# Exploring antibody mutations against an archaeal CRM domain

The target is a CRM domain-containing protein from Archaea.

Target sequence: MMDKVVLGRLALDIPVSVQVGKNGISDALLKELGILLKKRKLIKVRLLRSFLGTSEKKETIEHLATVTQSQVVFARGNTFALYREKL

Starting antibody Fv, numbered sequentially along each chain: VH: QVQLVQSGAEVKKPGASVKVSCKASGYTSSVYYIHWVRQAPGQGLEWMGTISSKFDYKNYAQKFQGRVSMTRDTSTSTVYMELSSLRYEDTAVYYCARFDRKFIENGEVFIYYENFYWGQGTLVTVSS VL: QSVLTQPASVSGSPGQSITISCTGTSSEVGFGNSLSWYQQHPGKAPKLMIYEVSKRPSGVSSRFSGSKSGNTASLTISGLQAEDEADYYCFSLMFRGEIVFGGGTKLTVL

Here is the predicted structure of the unmutated complex.
Amino acid sequence: MMDKVVLGRLALDIPVSVQVGKNGISDALLKELGILLKKRKLIKVRLLRSFLGTSEKKETIEHLATVTQSQVVFARGNTFALYREKL
Amino acid sequence: QVQLVQSGAEVKKPGASVKVSCKASGYTSSVYYIHWVRQAPGQGLEWMGTISSKFDYKNYAQKFQGRVSMTRDTSTSTVYMELSSLRYEDTAVYYCARFDRKFIENGEVFIYYENFYWGQGTLVTVSS
Amino acid sequence: QSVLTQPASVSGSPGQSITISCTGTSSEVGFGNSLSWYQQHPGKAPKLMIYEVSKRPSGVSSRFSGSKSGNTASLTISGLQAEDEADYYCFSLMFRGEIVFGGGTKLTVL
């Protein structure tokens, strides 16, 4: 298992792979996240303004990490990184 | 403190439908999942499906595809599970449950907490 | 629907320690922080005893501990007491909110 601090620093240098917009959190989005996490283990996600309200950002990140069996290792502004070691 | 309160026991005939409610009370986040789990007499726990409290997301166990429908009313913080075409083997206690995984950011470290909440259960009896 | 493998029953005497195993795939058990243990007394809703493999929620006795090795998780109850007699389920929260339960283990205190 890689150190989460190291993973957070690695996340600074990777591009955003997924954006969440007005269509919100759909089954298609979750399947896309699952595929990317399986392939890359570490992915960066951006929450677009068309999706966000301020109080929902942290709850959304918590929710996505939970349902994708991943952990948040980086969060800055409207961008965060998910890490899943296995699958 | 989050509490999940379910509707009361039901007696139904084969072929009927049942709709069980699950109301969240107490302070809670606006985004979470409600899981529906049932337990037939003398049997283990069986997952039926999951519904988001806010987003248009549902995931039904394949065994129940076509017979289960999960809906929500965000204004009352209530979710519903409806099971149609009831059979004798659908006699069970039906639970709603909620699993939250939250974090606190402390410098570069994310510290996780998990919260688990179960409703009191709803007995559904299917008999002629 | 997948089922985690648990022994059907275990027994022990007051004051002894017992261990209940839970075996699945790497995605069900090997995925680090998702596995939990529930205690269920007859007629009651399940009560969470262990989460994230080895963490105890507030109010749960330190006599309950959890561990994992490979694809097998273990619940250990030390200093066994009569009120520990119950059914015990392991459970894993899976991708997209699917839940996988173990078949359950009946603990008898002799």
């Amino acid at each position: 298992m890689m150190d989460k601090v190291v993973l957070g620093r690695l996340a600074l240098d990777i591009p955003v792979s997924v954006q969440v917009g007005k269509n919100g959190i759909s089954d298609a989005l979750l399947k896309e996240l699952g595929i990317l996490l399986k392939k890359r283990k570490l992915i960066k996600v951006r929450l677009l303004r068309s999706f966000l309200g301020t109080s929902e950002k942290k709850e959304t990140i918590e929710h996505l990490a939970t349902v994708t069996q991943s952990q948040v290792v980086f969060a800055r502004g409207n961008t965060f990184a998910l890490y899943r070691e296995k699958l | 403190q989050v509490q999940l309160v379910q509707s009361g026991a039901e007696v139904k005939k084969p072929g009927a439908s049942v709709k069980v409610s699950c109301k969240a009370s107490g302070y809670t986040s606006s985004v979470y999942y409600i899981h529906w789990v049932r337990q037939a007499p003398g049997q283990g726990l069986e997952w039926m499906g999951t519904i988001s409290s806010k987003f248009d997301y549902k995931n039904y166990a394949q065994k129940f595809q076509g017979r289960v429908s999960m809906t929500r009313d965000t204004s009352t913080s209530t979710v519903y599970m409806e099971l149609s075409s009831l059979r004798y083997e659908d006699t069970a206690v039906y639970y709603c449950a909620r699993f939250d995984r939250k974090f606190i950011e402390n410098g570069e470290v994310f510290i996780y907490y998990e919260n688990f909440y179960w409703g009191q259960g709803t007995l559904v009896t299917v008999s002629s | 629907q997948s089922v985690l493998t648990q022994p059907a029953s275990v027994s022990g005497s007051p004051g002894q320690s017992i261990t209940i195993s839970c075996t699945g795939t790497s995605s069900e058990v090997g995925f680090g922080n998702s596995l939990s243990w529930y205690q269920q007394h007859p007629g009651k809703a399940p009560k969470l005893m262990i989460y994230e493999v080895s963490k105890r929620p507030s109010g749960v006795s330190s006599r309950f501990s959890g561990s994992k090795s490979g694809n097998t998780a273990s619940l250990t109850i030390s200093g066994l007491q009569a009120e520990d007699e119950a059914d015990y389920y392991c459970f894993s929260l899976m991708f997209r909110g699917e839940i996988v339960f173990g078949g359950g283990t009946k603990l008898t205190v002799l």

All structures and binding outcomes here are computed predictions, and none has been measured.

## Variant 1

Problem: What happens with F to Y at position 103 and V to N at position 109, both in VH CDR3?

Solution: The variant ranks higher and becomes the running best. Like phenylalanine, Y103 packs against target K58, I61, E62 and V72, while position 109 still only grazes target V5. Elsewhere, VH K54 gains a salt bridge to target E59 and some packing shifts. Neither mutation can be credited alone.

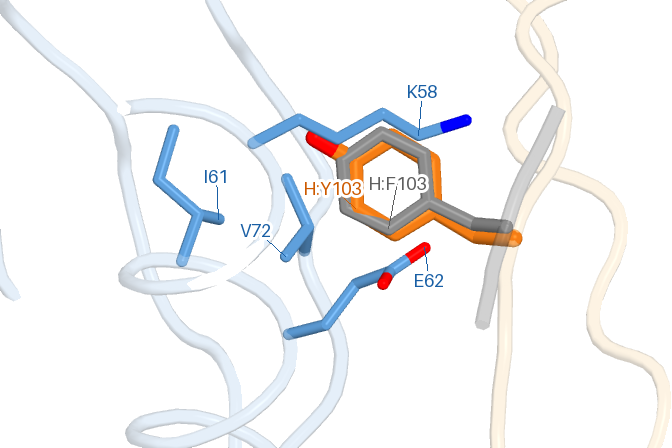
VH F103Y beside target K58, I61, E62 and V72, with the old side chain gray, the new orange and the target blue. The close-ups each come from a single predicted structure, whose polar contacts are dashed; the text goes by what most predictions agree on, which may be fewer bonds.

## Variant 2

Problem: How do Y to K at position 57 (VH CDR2) and S to A at position 34 (VL CDR1) fare?

Solution: They score far below the running best, with no reliable pose. Y57 lies against target L30, H63 and V67, a largely nonpolar patch that probably suits lysine poorly. S34 hardly reaches target Q69, though its mutation may contribute.

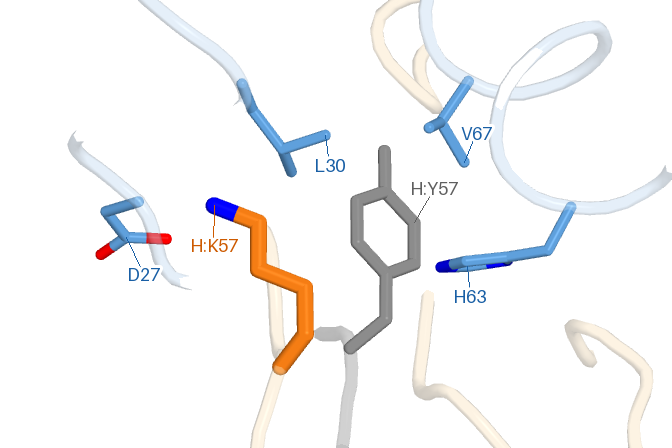
VH Y57K overlaid on the earlier pose, with target D27, L30, H63 and V67.

## Variant 3

Problem: What about R to L at position 101 (VH CDR3) with N to Y at position 33 (VL CDR1)?

Solution: The pair is predicted to be strongly deleterious, and its placement is uncertain. R101 hydrogen-bonds to the backbone of target A65 and S70, which a leucine side chain cannot do. That loss is a plausible cause, but the bulkier Y33, near target Q71 and E85, could also matter.

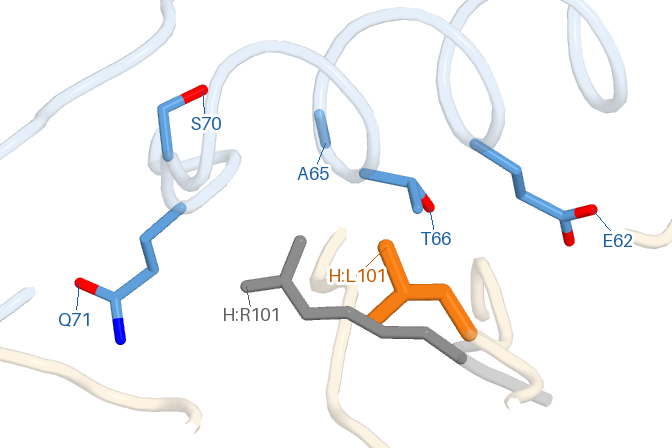
VH R101L with target E62, A65, T66, S70 and Q71.

## Variant 4

Problem: What does M to A at position 94, in VL CDR3, do?

Solution: It ranks lower. Both residues only brush target Q69, so the contacts do not explain the drop.

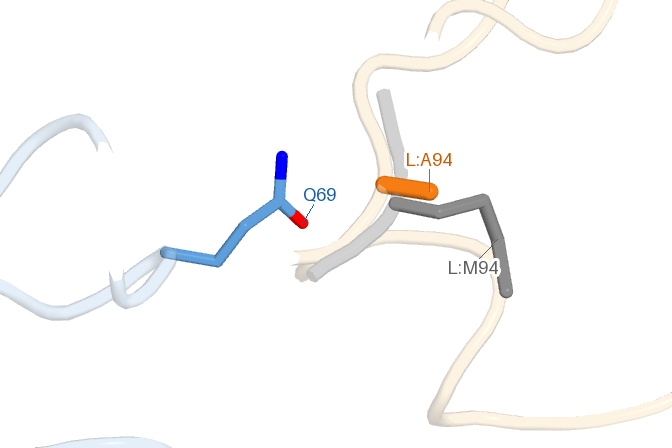
VL M94A beside target Q69.

## Variant 5

Problem: How does E to L at position 108, in VH CDR3, compare?

Solution: By the model, this variant is less likely to bind. Leucine keeps the packing on target V5 but gives up the salt bridge to target R9, suggesting that the negative charge is useful. VH R101 and K102 also lose packing.

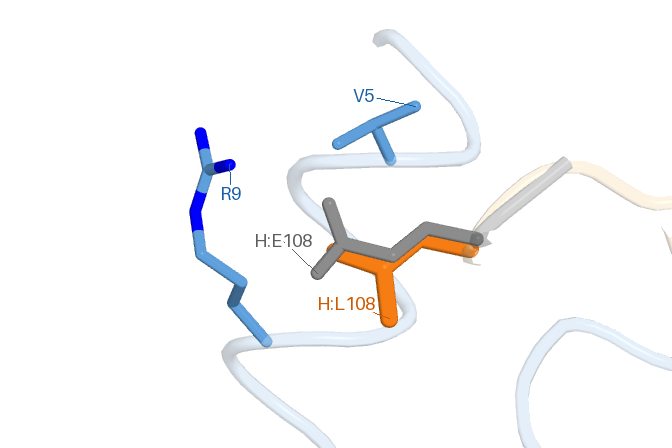
VH E108L with target V5 and R9.

## Variant 6

Problem: What follows from Y to R at position 103 (VH CDR3) and F to L at position 31 (VL CDR1)?

Solution: The combination is predicted to be harmful. R103 forms a salt bridge with target E62, but loses its backbone hydrogen bonds and its packing on target K58 and I61. L31 loosens the contact with target K86, and VH F110 leaves target F74 and A75. The new charge pair apparently cannot offset these losses.

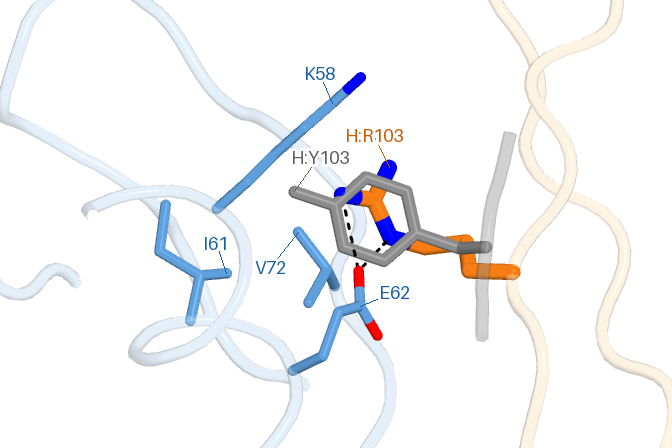
VH Y103R with target K58, I61, E62 and V72.

## Variant 7

Problem: What is the effect of S to L at position 30, in VH CDR1?

Solution: It scores below the running best. Serine hydrogen-bonds to target E59, whereas leucine makes no lasting contact. A small hydroxyl seems the better partner for that carboxylate.

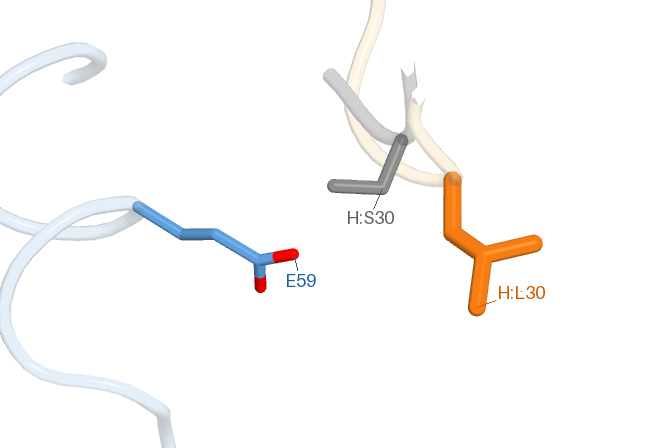
VH S30L beside target E59.

## Variant 8

Problem: Where do F to W at position 55 (VH CDR2) and F to M at position 31 (VL CDR1) land?

Solution: They rank lower. The larger W55 reaches target F51 but leaves target E59 and T60, and VH Y33 loses its hydrogen bond to target H63. M31 only skims the target's tail, R84 to L87. Either mutation could be responsible.

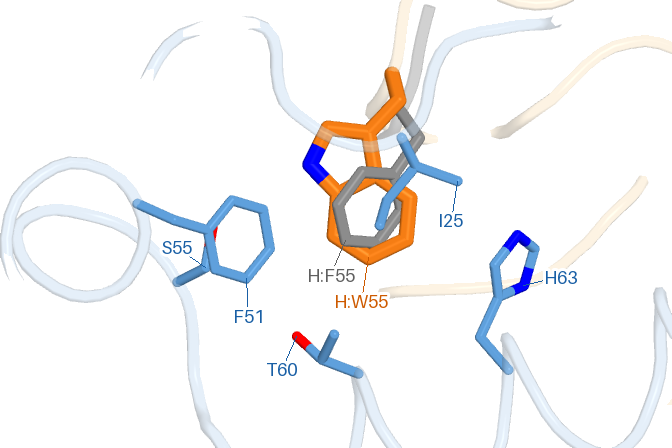
VH F55W with target I25, F51, S55, T60 and H63, the old binder overlaid on the new pose.

## Variant 9

Problem: How about F to R at position 31 and N to H at position 33, both in VL CDR1?

Solution: The pair is predicted to be deleterious. R31 hydrogen-bonds to target Q69 but sits close to target R84, where like charges may repel. H33 hardly meets the target, and VH R101 loses its hydrogen bond to target A65.

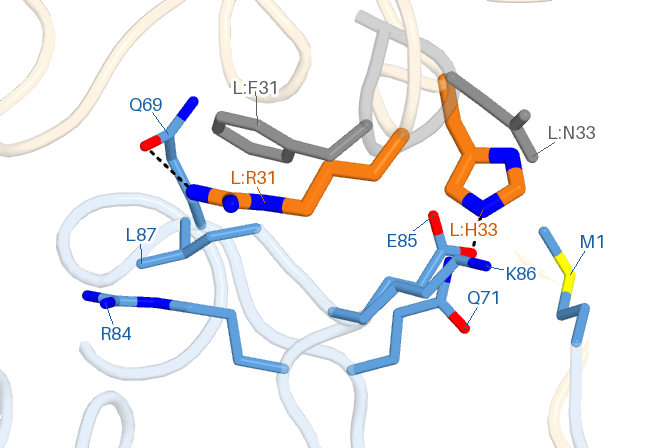
VL F31R and N33H with target Q69, Q71 and R84 to L87, the old binder overlaid on the new pose.

## Variant 10

Problem: What happens with Y to R at position 112, in VH CDR3?

Solution: The variant ranks far lower and has no dependable pose. Y112 rests on target Q71 and hydrogen-bonds to the backbone of target V72. Arginine may fit this strand poorly, though without a pose the cause stays uncertain.

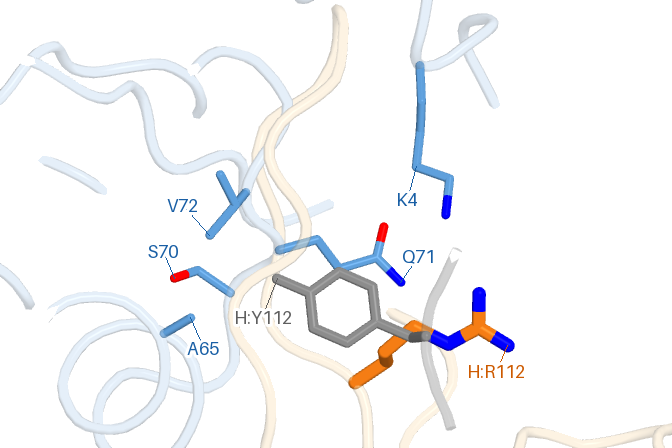
VH Y112R overlaid on the earlier pose, with target K4, A65, S70, Q71 and V72.

## Variant 11

Problem: What does F to D at position 31, in VL CDR1, do alone?

Solution: It is predicted to be neutral, so the running best stays. Contact moves from target K86 to L87, suggesting that an aromatic ring is dispensable here.

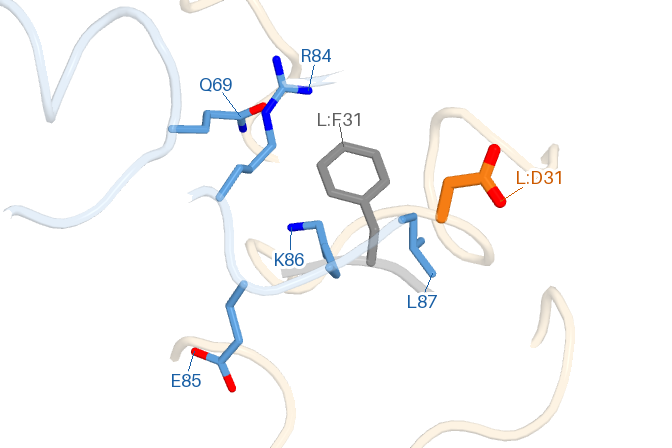
VL F31D with target Q69 and R84 to L87.

## Variant 12

Problem: How does Y to F at position 57, in VH CDR2, fare?

Solution: It scores above the running best and replaces it. The ring still covers target L30, H63 and V67. With contacts unchanged, one inference is that this largely nonpolar patch prefers a ring without a hydroxyl.

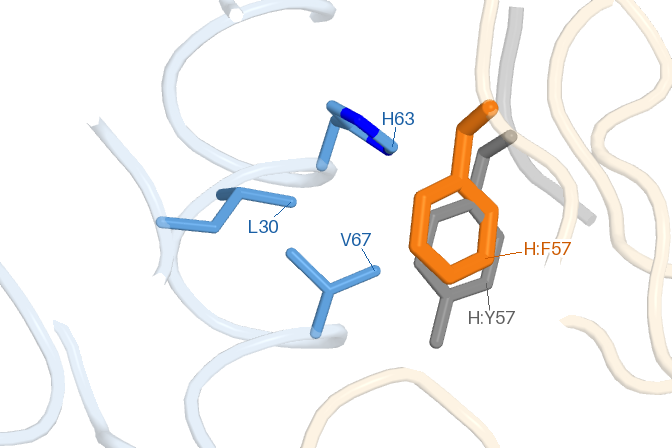
VH Y57F with target L30, H63 and V67.

## Variant 13

Problem: What comes of L to T at position 93 and M to G at position 94, both in VL CDR3?

Solution: The variant ranks lower. T93 keeps a backbone hydrogen bond to target Q69 and G94 adds another, while VH K102 loses packing on target E62. The contacts offer no clear explanation, but as in variant 4, methionine may help shape the loop.

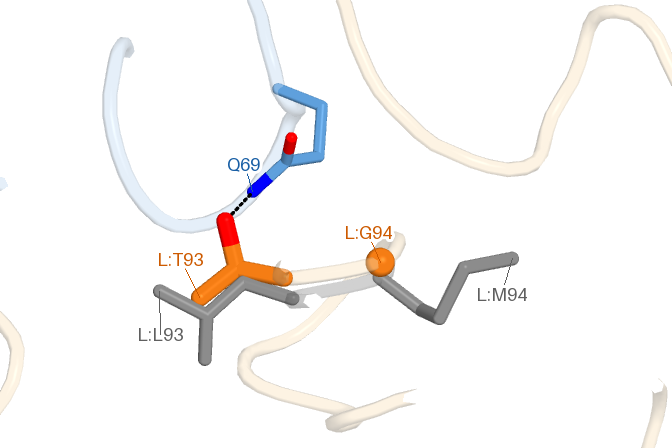
VL L93T and M94G beside target Q69.

## Variant 14

Problem: In VL, what about F to D at position 31 and G to Y at position 32 (CDR1), plus G to L at position 97 (CDR3)?

Solution: The trio is predicted to be beneficial and becomes the running best. Y32 takes over F31's packing on target R84, E85 and K86, while D31 touches K86 and forms a backbone hydrogen bond with target L87. L97 adds packing on target T66 and V67, although two backbone hydrogen bonds to target Q69 disappear. D31 alone was neutral earlier, so the filled glycine sites may matter, but neither is tested separately.

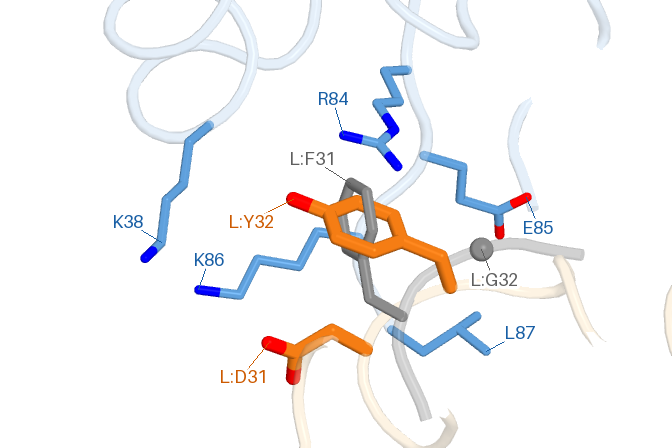
VL F31D and G32Y with target K38 and R84 to L87, the old binder overlaid on the new pose.

## Variant 15

Problem: How does Y to K at position 112, in VH CDR3, compare?

Solution: It is predicted to be harmless but no better, and is not kept. Lysine loses the hydrogen bond to target V72 and only grazes target Q71. Neither tyrosine's absence nor positive charge alone therefore seems to explain variant 10.

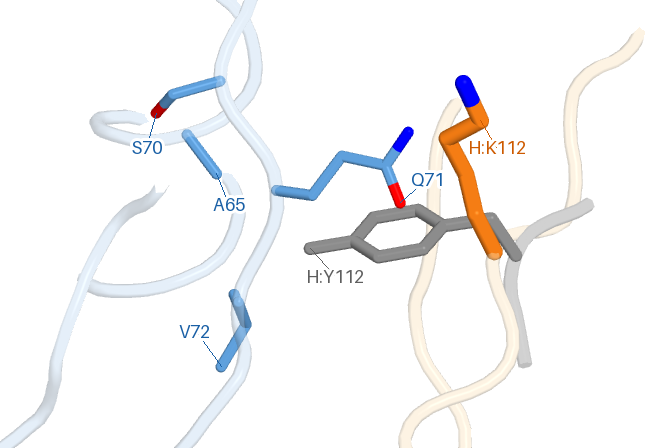
VH Y112K with target A65, S70, Q71 and V72.

## Variant 16

Problem: What results from F to Y at position 55 (VH CDR2), with L to G at position 93 and L to F at position 97 (VL CDR3)?

Solution: The variant scores far below the running best. Y55 hydrogen-bonds to the backbone of target T60 but, like W55 before it, leaves target E59. G93 trades packing on target Q69 for a backbone hydrogen bond, and F97 keeps leucine's contacts. Lost packing or a floppier loop may contribute, but no single cause is isolated.

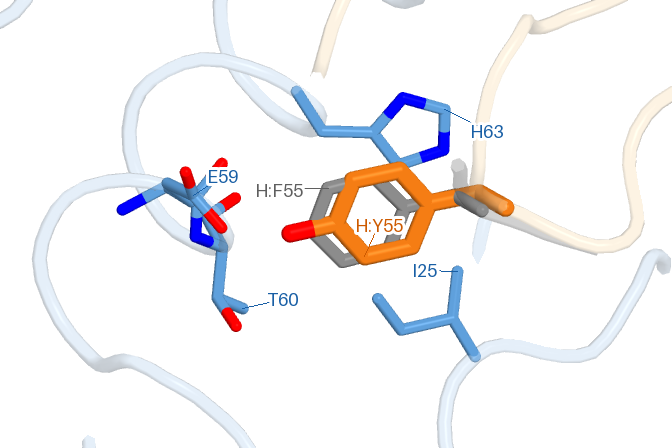
VH F55Y with target I25, E59, T60 and H63.

## The final design

Variant 14 is the overall best and ranks far above the start, with a confidently predicted interface. It carries VH Y57F, F103Y and V109N, and VL F31D, G32Y and G97L.

Final sequence: VH: QVQLVQSGAEVKKPGASVKVSCKASGYTSSVYYIHWVRQAPGQGLEWMGTISSKFDFKNYAQKFQGRVSMTRDTSTSTVYMELSSLRYEDTAVYYCARFDRKYIENGENFIYYENFYWGQGTLVTVSS VL: QSVLTQPASVSGSPGQSITISCTGTSSEVGDYNSLSWYQQHPGKAPKLMIYEVSKRPSGVSSRFSGSKSGNTASLTISGLQAEDEADYYCFSLMFRLEIVFGGGTKLTVL

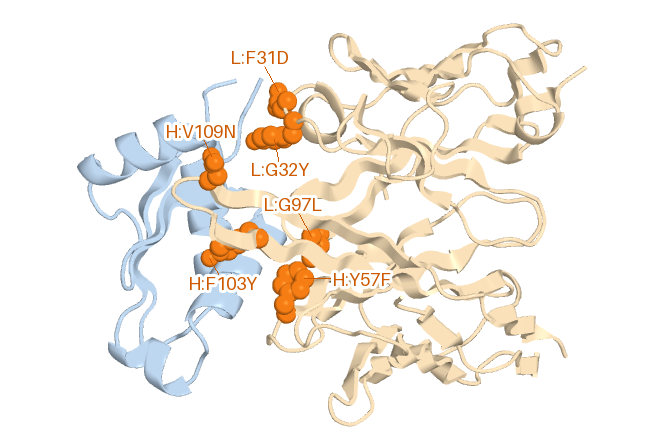
The final complex, with the target pale blue, the binder pale orange and mutated side chains as orange spheres.

## What this target wants

The predictions favor aromatic rings along the target helix spanning K58 to V67: phenylalanine at VH 55 and 57, and tyrosine at VH 33 and 103. VH F110 covers the neighboring strand. In VL, F95 lies on target L30, L97 on target T66 and V67, and Y32 on the target's tail.

The favored polar partners are VH S30 and K54 for target E59, VH E108 for target R9, VL R96 for target D27, and VH R101 for the backbone of target A65 and S70.

The predictions argue against leucine at VH 30 or 108, arginine at VH 112, and shrinking VL M94. With less certainty, since these came in combinations, they also disfavor leucine at VH 101, larger rings at VH 55, and positive charge at VH 57, VH 103 or VL 31.